# Antibody variants against dUTP diphosphatase

The target is dUTP diphosphatase: MTPTHKTTGSAGADLVCAKTITLQPNETALVSTGAYVPSGLPKGVALLLMARSSIAFKKRLMLSNGVGLIDSDYTDEIKCMYTNLNSEPVTLERGERVAQLMPVQFTYGVFPIEDNERKGGFGSTGN

The starting antibody Fv, numbered sequentially along each chain: VH: QVQLVQSGAEVKKPGSSVKVSCKASGYIFKDGDIHWVRQAPGQGLEWMGIIFTILGYVYYNQRFKGRVTITADESTSTAYMELSSLRSEDTAVYYCARLPNKRINRDYWGQGTLVTVSS VL: DIVMTQTPLSLSVTPGQPASISCRSSQSLDDEDGDSLLHWYLQKPGQSPQLLIYKASNRASGVPDRFSGSGSGTDFTLKISRVEAEDVGVYYCMQSLDYPRTFGQGTKLEIK

Folding the sequences together gives this model.
Amino acid sequence: MTPTHKTTGSAGADLVCAKTITLQPNETALVSTGAYVPSGLPKGVALLLMARSSIAFKKRLMLSNGVGLIDSDYTDEIKCMYTNLNSEPVTLERGERVAQLMPVQFTYGVFPIEDNERKGGFGSTGN
Amino acid sequence: QVQLVQSGAEVKKPGSSVKVSCKASGYIFKDGDIHWVRQAPGQGLEWMGIIFTILGYVYYNQRFKGRVTITADESTSTAYMELSSLRSEDTAVYYCARLPNKRINRDYWGQGTLVTVSS
Amino acid sequence: DIVMTQTPLSLSVTPGQPASISCRSSQSLDDEDGDSLLHWYLQKPGQSPQLLIYKASNRASGVPDRFSGSGSGTDFTLKISRVEAEDVGVYYCMQSLDYPRTFGQGTKLEIK
Repeated sequence: MTPTHKTTGSAGADLVCAKTITLQPNETALVSTGAYVPSGLPKGVALLLMARSSIAFKKRLMLSNGVGLIDSDYTDEIKCMYTNLNSEPVTLERGERVAQLMPVQFTYGVFPIEDNERKGGFGSTGN
Repeated sequence: QVQLVQSGAEVKKPGSSVKVSCKASGYIFKDGDIHWVRQAPGQGLEWMGIIFTILGYVYYNQRFKGRVTITADESTSTAYMELSSLRSEDTAVYYCARLPNKRINRDYWGQGTLVTVSS
Repeated sequence: DIVMTQTPLSLSVTPGQPASISCRSSQSLDDEDGDSLLHWYLQKPGQSPQLLIYKASNRASGVPDRFSGSGSGTDFTLKISRVEAEDVGVYYCMQSLDYPRTFGQGTKLEIK
């Protein structure tokens, strides 16, 4: 039996490519999705960004970070960081499904929480 | 133009349930989170919860825990709020709304749905 | 929950005179990008609320320039430089920094 998360139940929300892009061999690029969570999520909820199996199998594109972790306070455009593992250019067309999002609940209680920041300091060096 | 159109007024008995609909138009439904806010007669605004429409995820104000259920149907671009175990104190106008946040500098409100709870 | 406290709760103003409404929050509404996630609404009699000011100081589209907002952190002010008859209603502040979203109690503005 596969465990399930109580908060999501299912569903990767499907993300589509917002703007046609061609990745050269071994190129890593940010693929725009036009997707946002503009209100921000409650504390203790994050998003997992996952590649679709069809992208990996049919196009041999890899999410460069494996699984994207999107913090609850991230409200900018959600983008997919893909690397083209082919020896030929690969094009992702506008409207093509490229990823899935899944909300997950987590608990901070194992690690200290700094003044509204998760990574130590102000977080000014990363995004 | 963005519009939120709600179902009509309802009169309910204590202990029953009400389900208010909110039909969205003029934008892509999954791009806009929908909030529910109520206002008792002569009183202020009270936030009830939000559905994150791209995710189908719902976050409730703890004050309504166990009594409110918020859902959405993307195929009809409609959000729903159901309040159960109604009491006379639940007499209010119920609004659906898109509210400003870090990203969005606008609001859109439904016209409101009066729910009256009386015997 | 972030508590939002408005003062005054009621205001009676002679047409053409200024009005000022205060909103205080129980914790800072500033985010790490320097935005104050505090918004002002007007609810005219018989209507849904309508946005006047977003992020403390920015007028919403179509809002007359006699309305202005200011403040940061925990203290915010809405000013009306010259009150007109159409400004009658209840004014609310709302914060969008955290969940649940919370409103001030409202300030009822009347014409004297």

All structures and binding effects described here are computed predictions, not laboratory measurements.

## 1. Heavy D31Y/Y57Q/Y59M

This candidate changes heavy D31, which grazes target P38; heavy Y57, which lies against target V45 and P103 and hydrogen-bonds to Q105; and heavy Y59, which rests on target P42. With D31Y/Y57Q/Y59M, predicted affinity falls sharply.

No reliable bound structure emerges. Losing both tyrosine rings is a plausible cause, though the mutations cannot be separated. The start remains the running best.

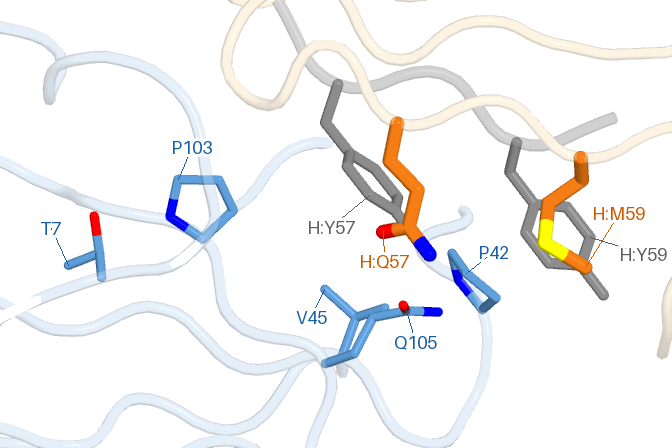
Heavy Y57Q/Y59M near target P42, V45, P103 and Q105, with old side chains gray, new ones orange and target residues blue. Only one of the repeated predictions is pictured each time, with dashes for its possible hydrogen bonds; the discussion ignores those that don't recur across predictions.

## 2. Light Y99M

Light Y99 hydrogen-bonds to the backbone of target S39 and G40 while covering G40, L41 and P42. The Y99M variant shows far poorer predicted binding.

Its placement on the target is uncertain. Methionine has neither a ring nor a hydroxyl, so it probably cannot hold this loop as tyrosine does.

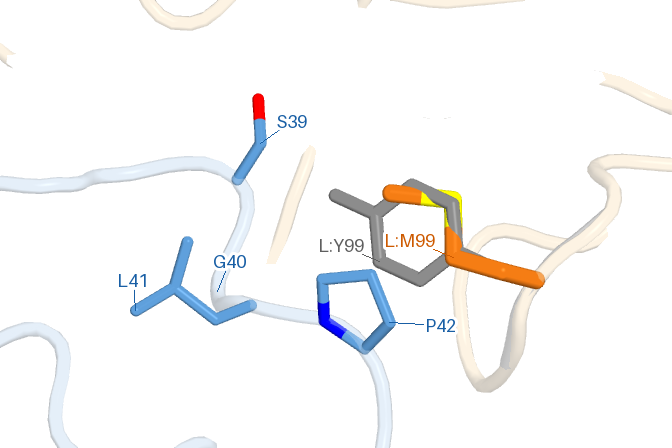
Light Y99M, laid onto the earlier pose, beside target S39 to P42.

## 3. Heavy K30N/R103M and light Y99L

Heavy K30 brushes target D14, heavy R103 meets target P38 and T75 and forms a salt bridge with D76, and light Y99 holds the target's S39 to P42 loop. Binding is modelled for K30N/R103M/Y99L, which hurts it badly.

The complex is too uncertain to interpret. Losing the salt bridge, the tyrosine or both could be responsible.

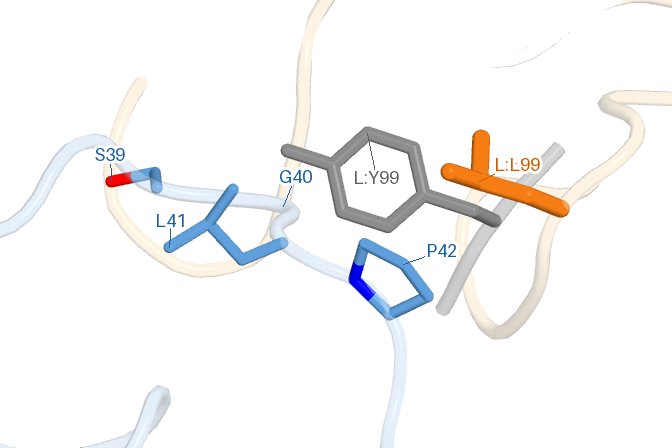
Light Y99L beside target S39, G40, L41 and P42.

## 4. Heavy I54L

Heavy I54, in CDR-H2, sits against target A35. With the running best as the baseline, I54L raises predicted affinity and is carried forward.

Leucine also rests on A35, while heavy N101 loses a hydrogen bond to the target P38 backbone, so the contacts do not explain the gain. Branching farther from the backbone may simply fit better.

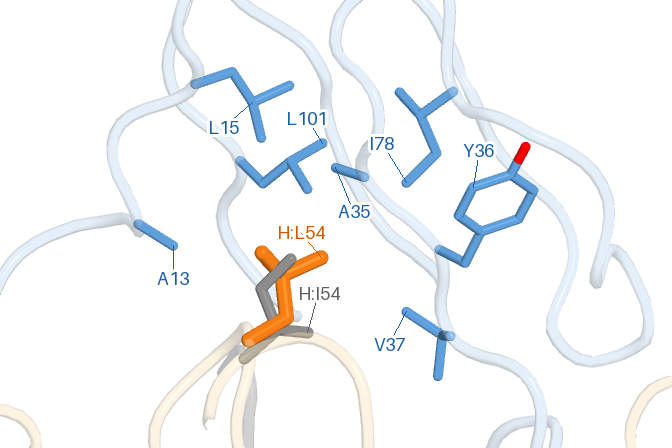
Heavy I54L among target A13, L15, A35, V37 and L101.

## 5. Heavy H35L/Y57W

Heavy H35 just reaches target S39, and heavy Y57 covers target V45 and P103. The predicted effect of H35L/Y57W on binding, judged against the running best, is a large reduction.

No dependable pose results. Tryptophan may be too bulky here, or the histidine may support the neighbouring antibody loops.

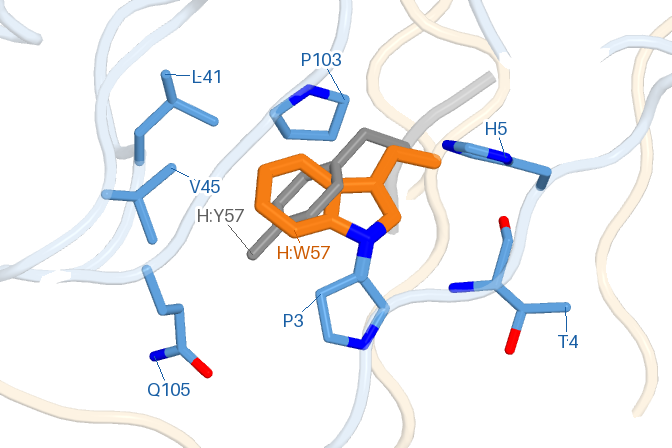
Heavy Y57W near target H5, V45, P103 and Q105.

## 6. Heavy G56H

Heavy G56, in CDR-H2, has no consistent target contact. With G56H, predicted affinity stays about where it was, and glycine is retained.

The histidine only skims target P3, probably too lightly to matter.

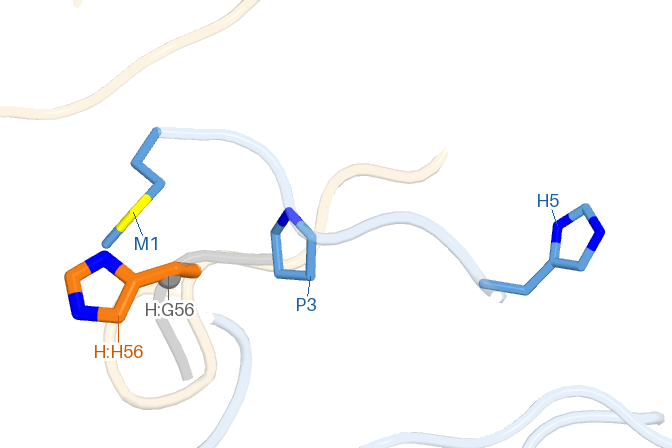
Heavy G56H near target M1, P3 and H5.

## 7. Light Y99L

Leucine replaces light Y99, which hydrogen-bonds to and covers the target's S39 to P42 loop. The Y99L variant shows much poorer predicted binding.

There is no trustworthy pose, but this mutation alone could account for candidate 3. As with methionine, hydrophobicity without a ring or hydrogen-bond donor appears insufficient.

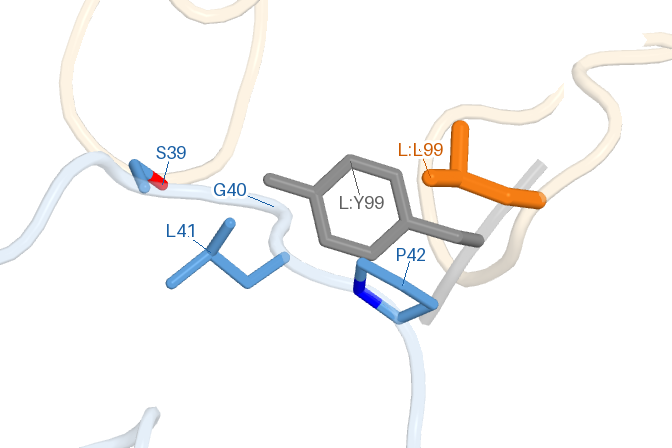
Light Y99L alongside target S39 to P42.

## 8. Heavy L55Q/G56W

Heavy L55 nestles among target L41, L47 and L101, while heavy G56 has no steady partner. Binding is computed for L55Q/G56W, which weakens it severely.

The antibody cannot be placed with confidence. Polar glutamine probably suits the leucine cluster poorly, although tryptophan might also crowd or distort CDR-H2.

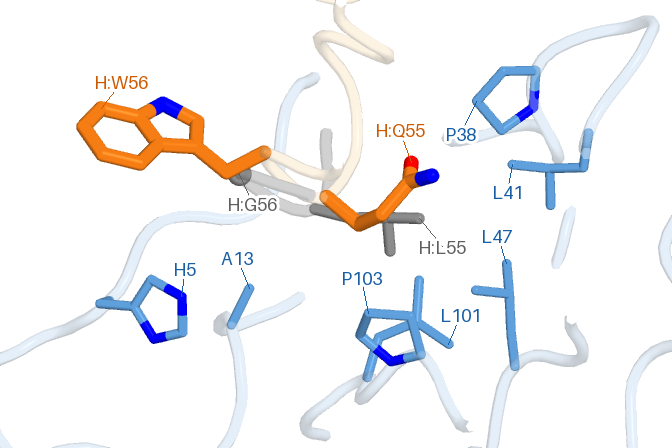
Heavy L55Q/G56W near target L41, L47, L101 and P103.

## 9. Heavy G32H and light E32K

Heavy G32 makes no lasting target contact, and light E32 puts a negative charge close to target D73. Against the running best, G32H/E32K raises predicted affinity, and both mutations are kept.

Light K32 forms a salt bridge with D73, and heavy Y57 gains contact with target T7. Heavy H32 has no steady contact. Turning repulsion into attraction is the likeliest explanation, though neither mutation is tested alone.

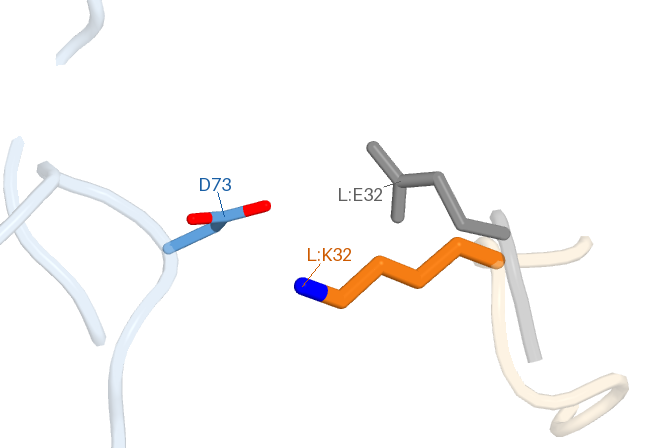
Light E32K beside target D73.

## 10. Heavy D31I/R103Y and light Y99R

Heavy D31 grazes target P38, heavy R103 touches target T75 and pairs with D76, and light Y99 lies along target S39 to P42. The computed effect of D31I/R103Y/Y99R, relative to the running best, is a steep reduction in binding.

No clear pose emerges. Earlier results make the loss of light Y99 a leading suspect, but removing the salt bridge may contribute.

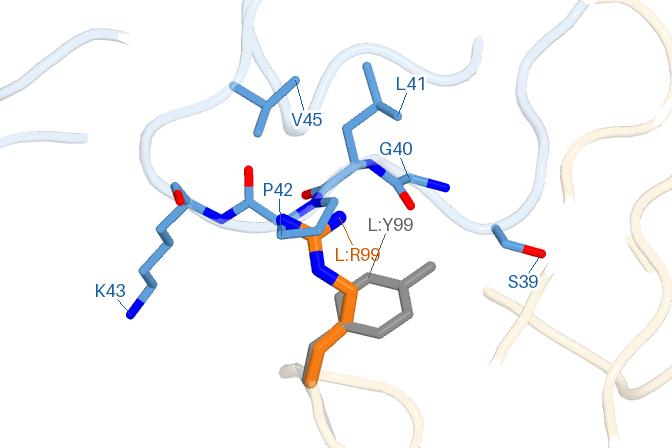
Light Y99R, laid onto the earlier pose, near target S39 to K43 and V45.

## 11. Heavy N101D

Heavy N101, in CDR-H3, touches target P38 and S39, hydrogen-bonding to S39 and the P38 backbone. With N101D, expected affinity is roughly unchanged, and asparagine stays.

Aspartate still touches S39 but loses those hydrogen bonds. Heavy D33 gains contact with target P38, and heavy Y57 leaves target T7. The lost bonds apparently add little, or are offset.

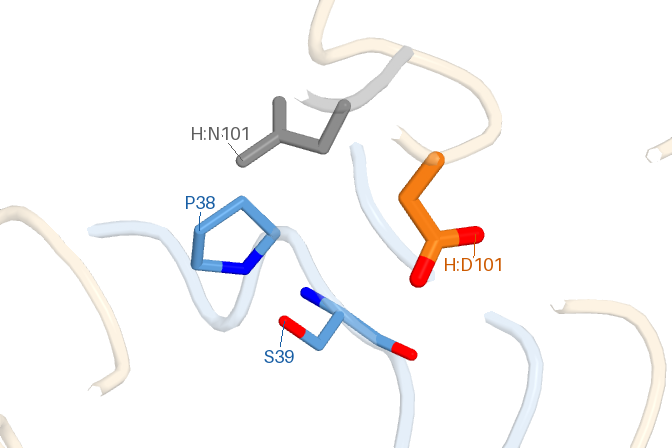
Heavy N101D beside target P38 and S39.

## 12. Heavy L54V/Y57Q

Heavy L54 rests on target A35, and heavy Y57 on target T7, V45 and P103. The L54V/Y57Q variant shows far poorer modelled binding.

The pose shifts: valine only brushes target A13, A35, Y36 and V37, glutamine retains just P103, and heavy F52 loses target G40. Both smaller side chains probably leave the hydrophobic surface poorly covered, though their shares are unknown.

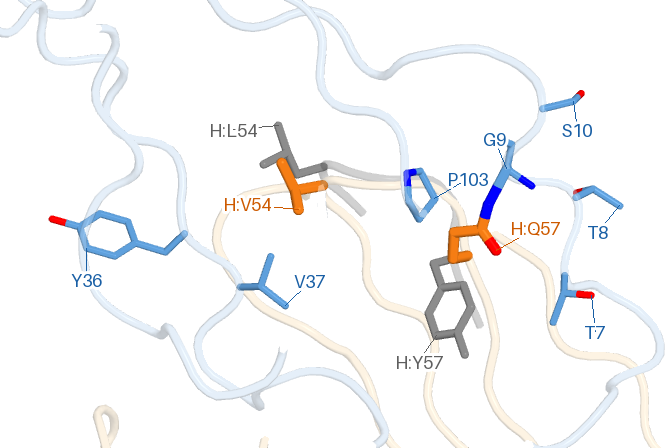
Heavy L54V/Y57Q near target T7, Y36, V37 and P103.

## 13. Light R101K

Light R101, in CDR-L3, hydrogen-bonds to the target S39 backbone. R101K is predicted neither to help nor to hurt binding appreciably, so arginine remains.

Lysine makes only glancing contact with S39, and heavy Y57 loses target T7. The arginine's hydrogen bond seems dispensable, at least when the positive charge is preserved.

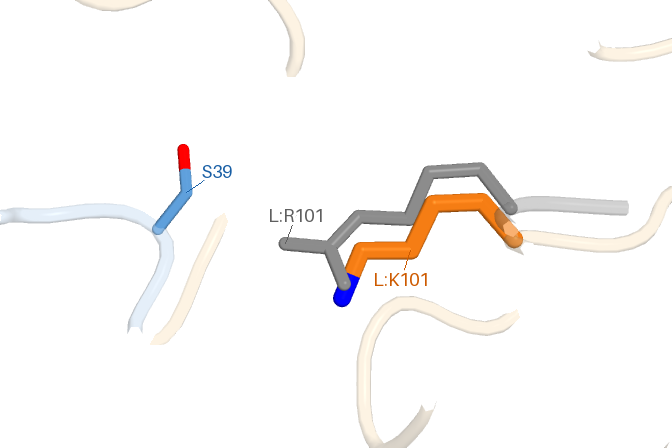
Light R101K beside target S39.

## 14. Heavy Y59W and light Y99W

Both tyrosines touch target P42, and light Y99 also covers target G40 and L41 and bonds to the S39 and G40 backbone. With the running best as the baseline, Y59W/Y99W lowers predicted affinity.

Heavy W59 keeps P42. Light W99 touches target S39, L41 and P42, and hydrogen-bonds to the L41 backbone instead. Heavy Y57 gains target H5, while heavy F52 loses target G40. The drop is milder than in other light Y99 candidates, suggesting that an aromatic ring preserves part of the fit, though the role of Y59W is unresolved.

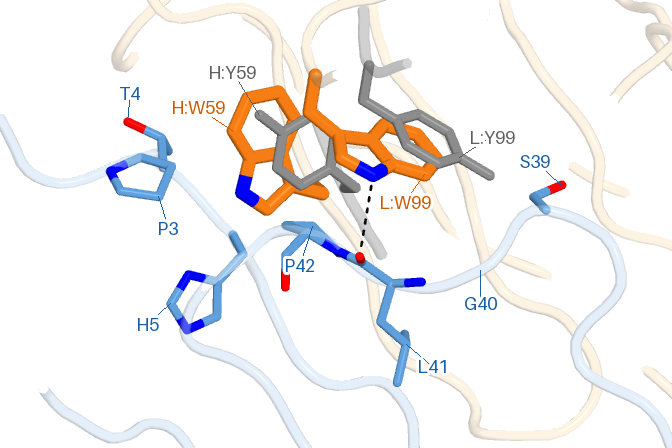
Heavy Y59W and light Y99W near target H5 and S39 to P42.

## 15. Heavy V58P/I104S and light L29V

Heavy I104 leans on target P38, whereas heavy V58 and light L29 lack steady contacts. The predicted effect of V58P/I104S/L29V on binding, judged against the running best, is an improvement, and all three are kept.

None of the new residues consistently touches the target. Heavy K102, however, gains a backbone-to-backbone hydrogen bond with target P38 and contact with T75. Heavy Y57, N101 and R103 lose packing against target T7, S39 and T75, respectively. Serine may let CDR-H3 settle differently, but no single mutation can be credited.

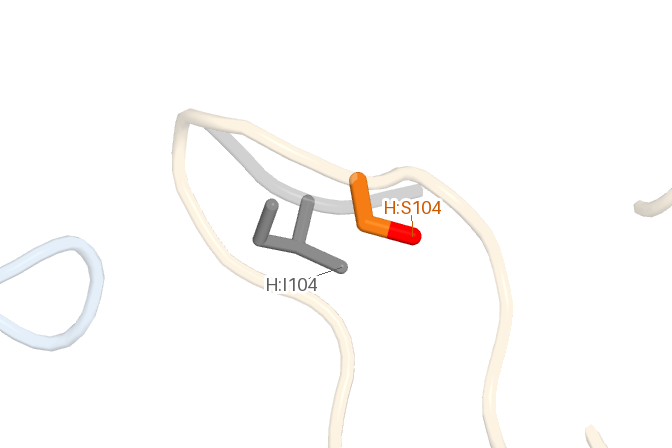
Heavy I104S, with the old binder laid onto the new pose and no target residue close enough to draw.

## What the predictions favor

Candidate 15 is the overall best, with far better predicted binding than the start. It carries heavy G32H/I54L/V58P/I104S and light L29V/E32K.

Its sequence: VH: QVQLVQSGAEVKKPGSSVKVSCKASGYIFKDHDIHWVRQAPGQGLEWMGIIFTLLGYPYYNQRFKGRVTITADESTSTAYMELSSLRSEDTAVYYCARLPNKRSNRDYWGQGTLVTVSS VL: DIVMTQTPLSLSVTPGQPASISCRSSQSVDDKDGDSLLHWYLQKPGQSPQLLIYKASNRASGVPDRFSGSGSGTDFTLKISRVEAEDVGVYYCMQSLDYPRTFGQGTKLEIK

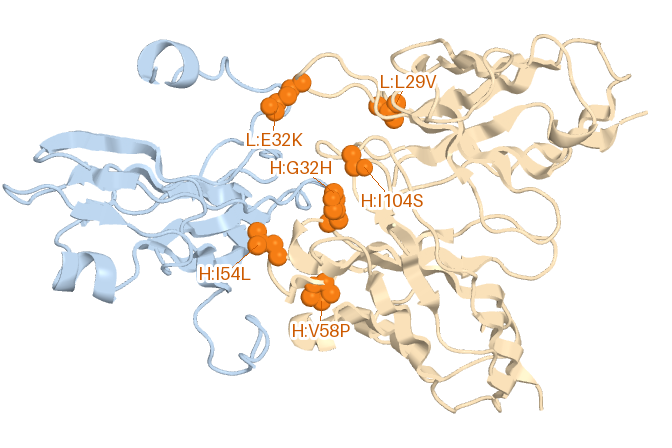
The final complex, with the target pale blue, the binder pale orange and side chains that differ from the start as orange spheres.

At the target's P38 to K43 loop, the predictions favor aromatic packing combined with hydrogen bonds to the backbone, most clearly from light Y99. Heavy F52 and Y59 add rings, heavy D33 and K102 add hydrogen bonds, and light D98 pairs with target K43, although none of these supporting residues is tested alone.

On the target's hydrophobic strands, they favor leucine at heavy 54 against A35 and, judging from combined mutations, heavy L55 against L47 and L101 and heavy Y57 against V45 and P103. Near target D73, lysine appears preferable to glutamate at light 32, though the final model shows packing there rather than a salt bridge.

Heavy G56H, heavy N101D and light R101K are tolerated without predicted gain. The predictions argue against replacing light Y99 and, less directly, against replacing heavy Y57, shrinking heavy L54, making heavy L55 polar or placing a negative charge beside target D73.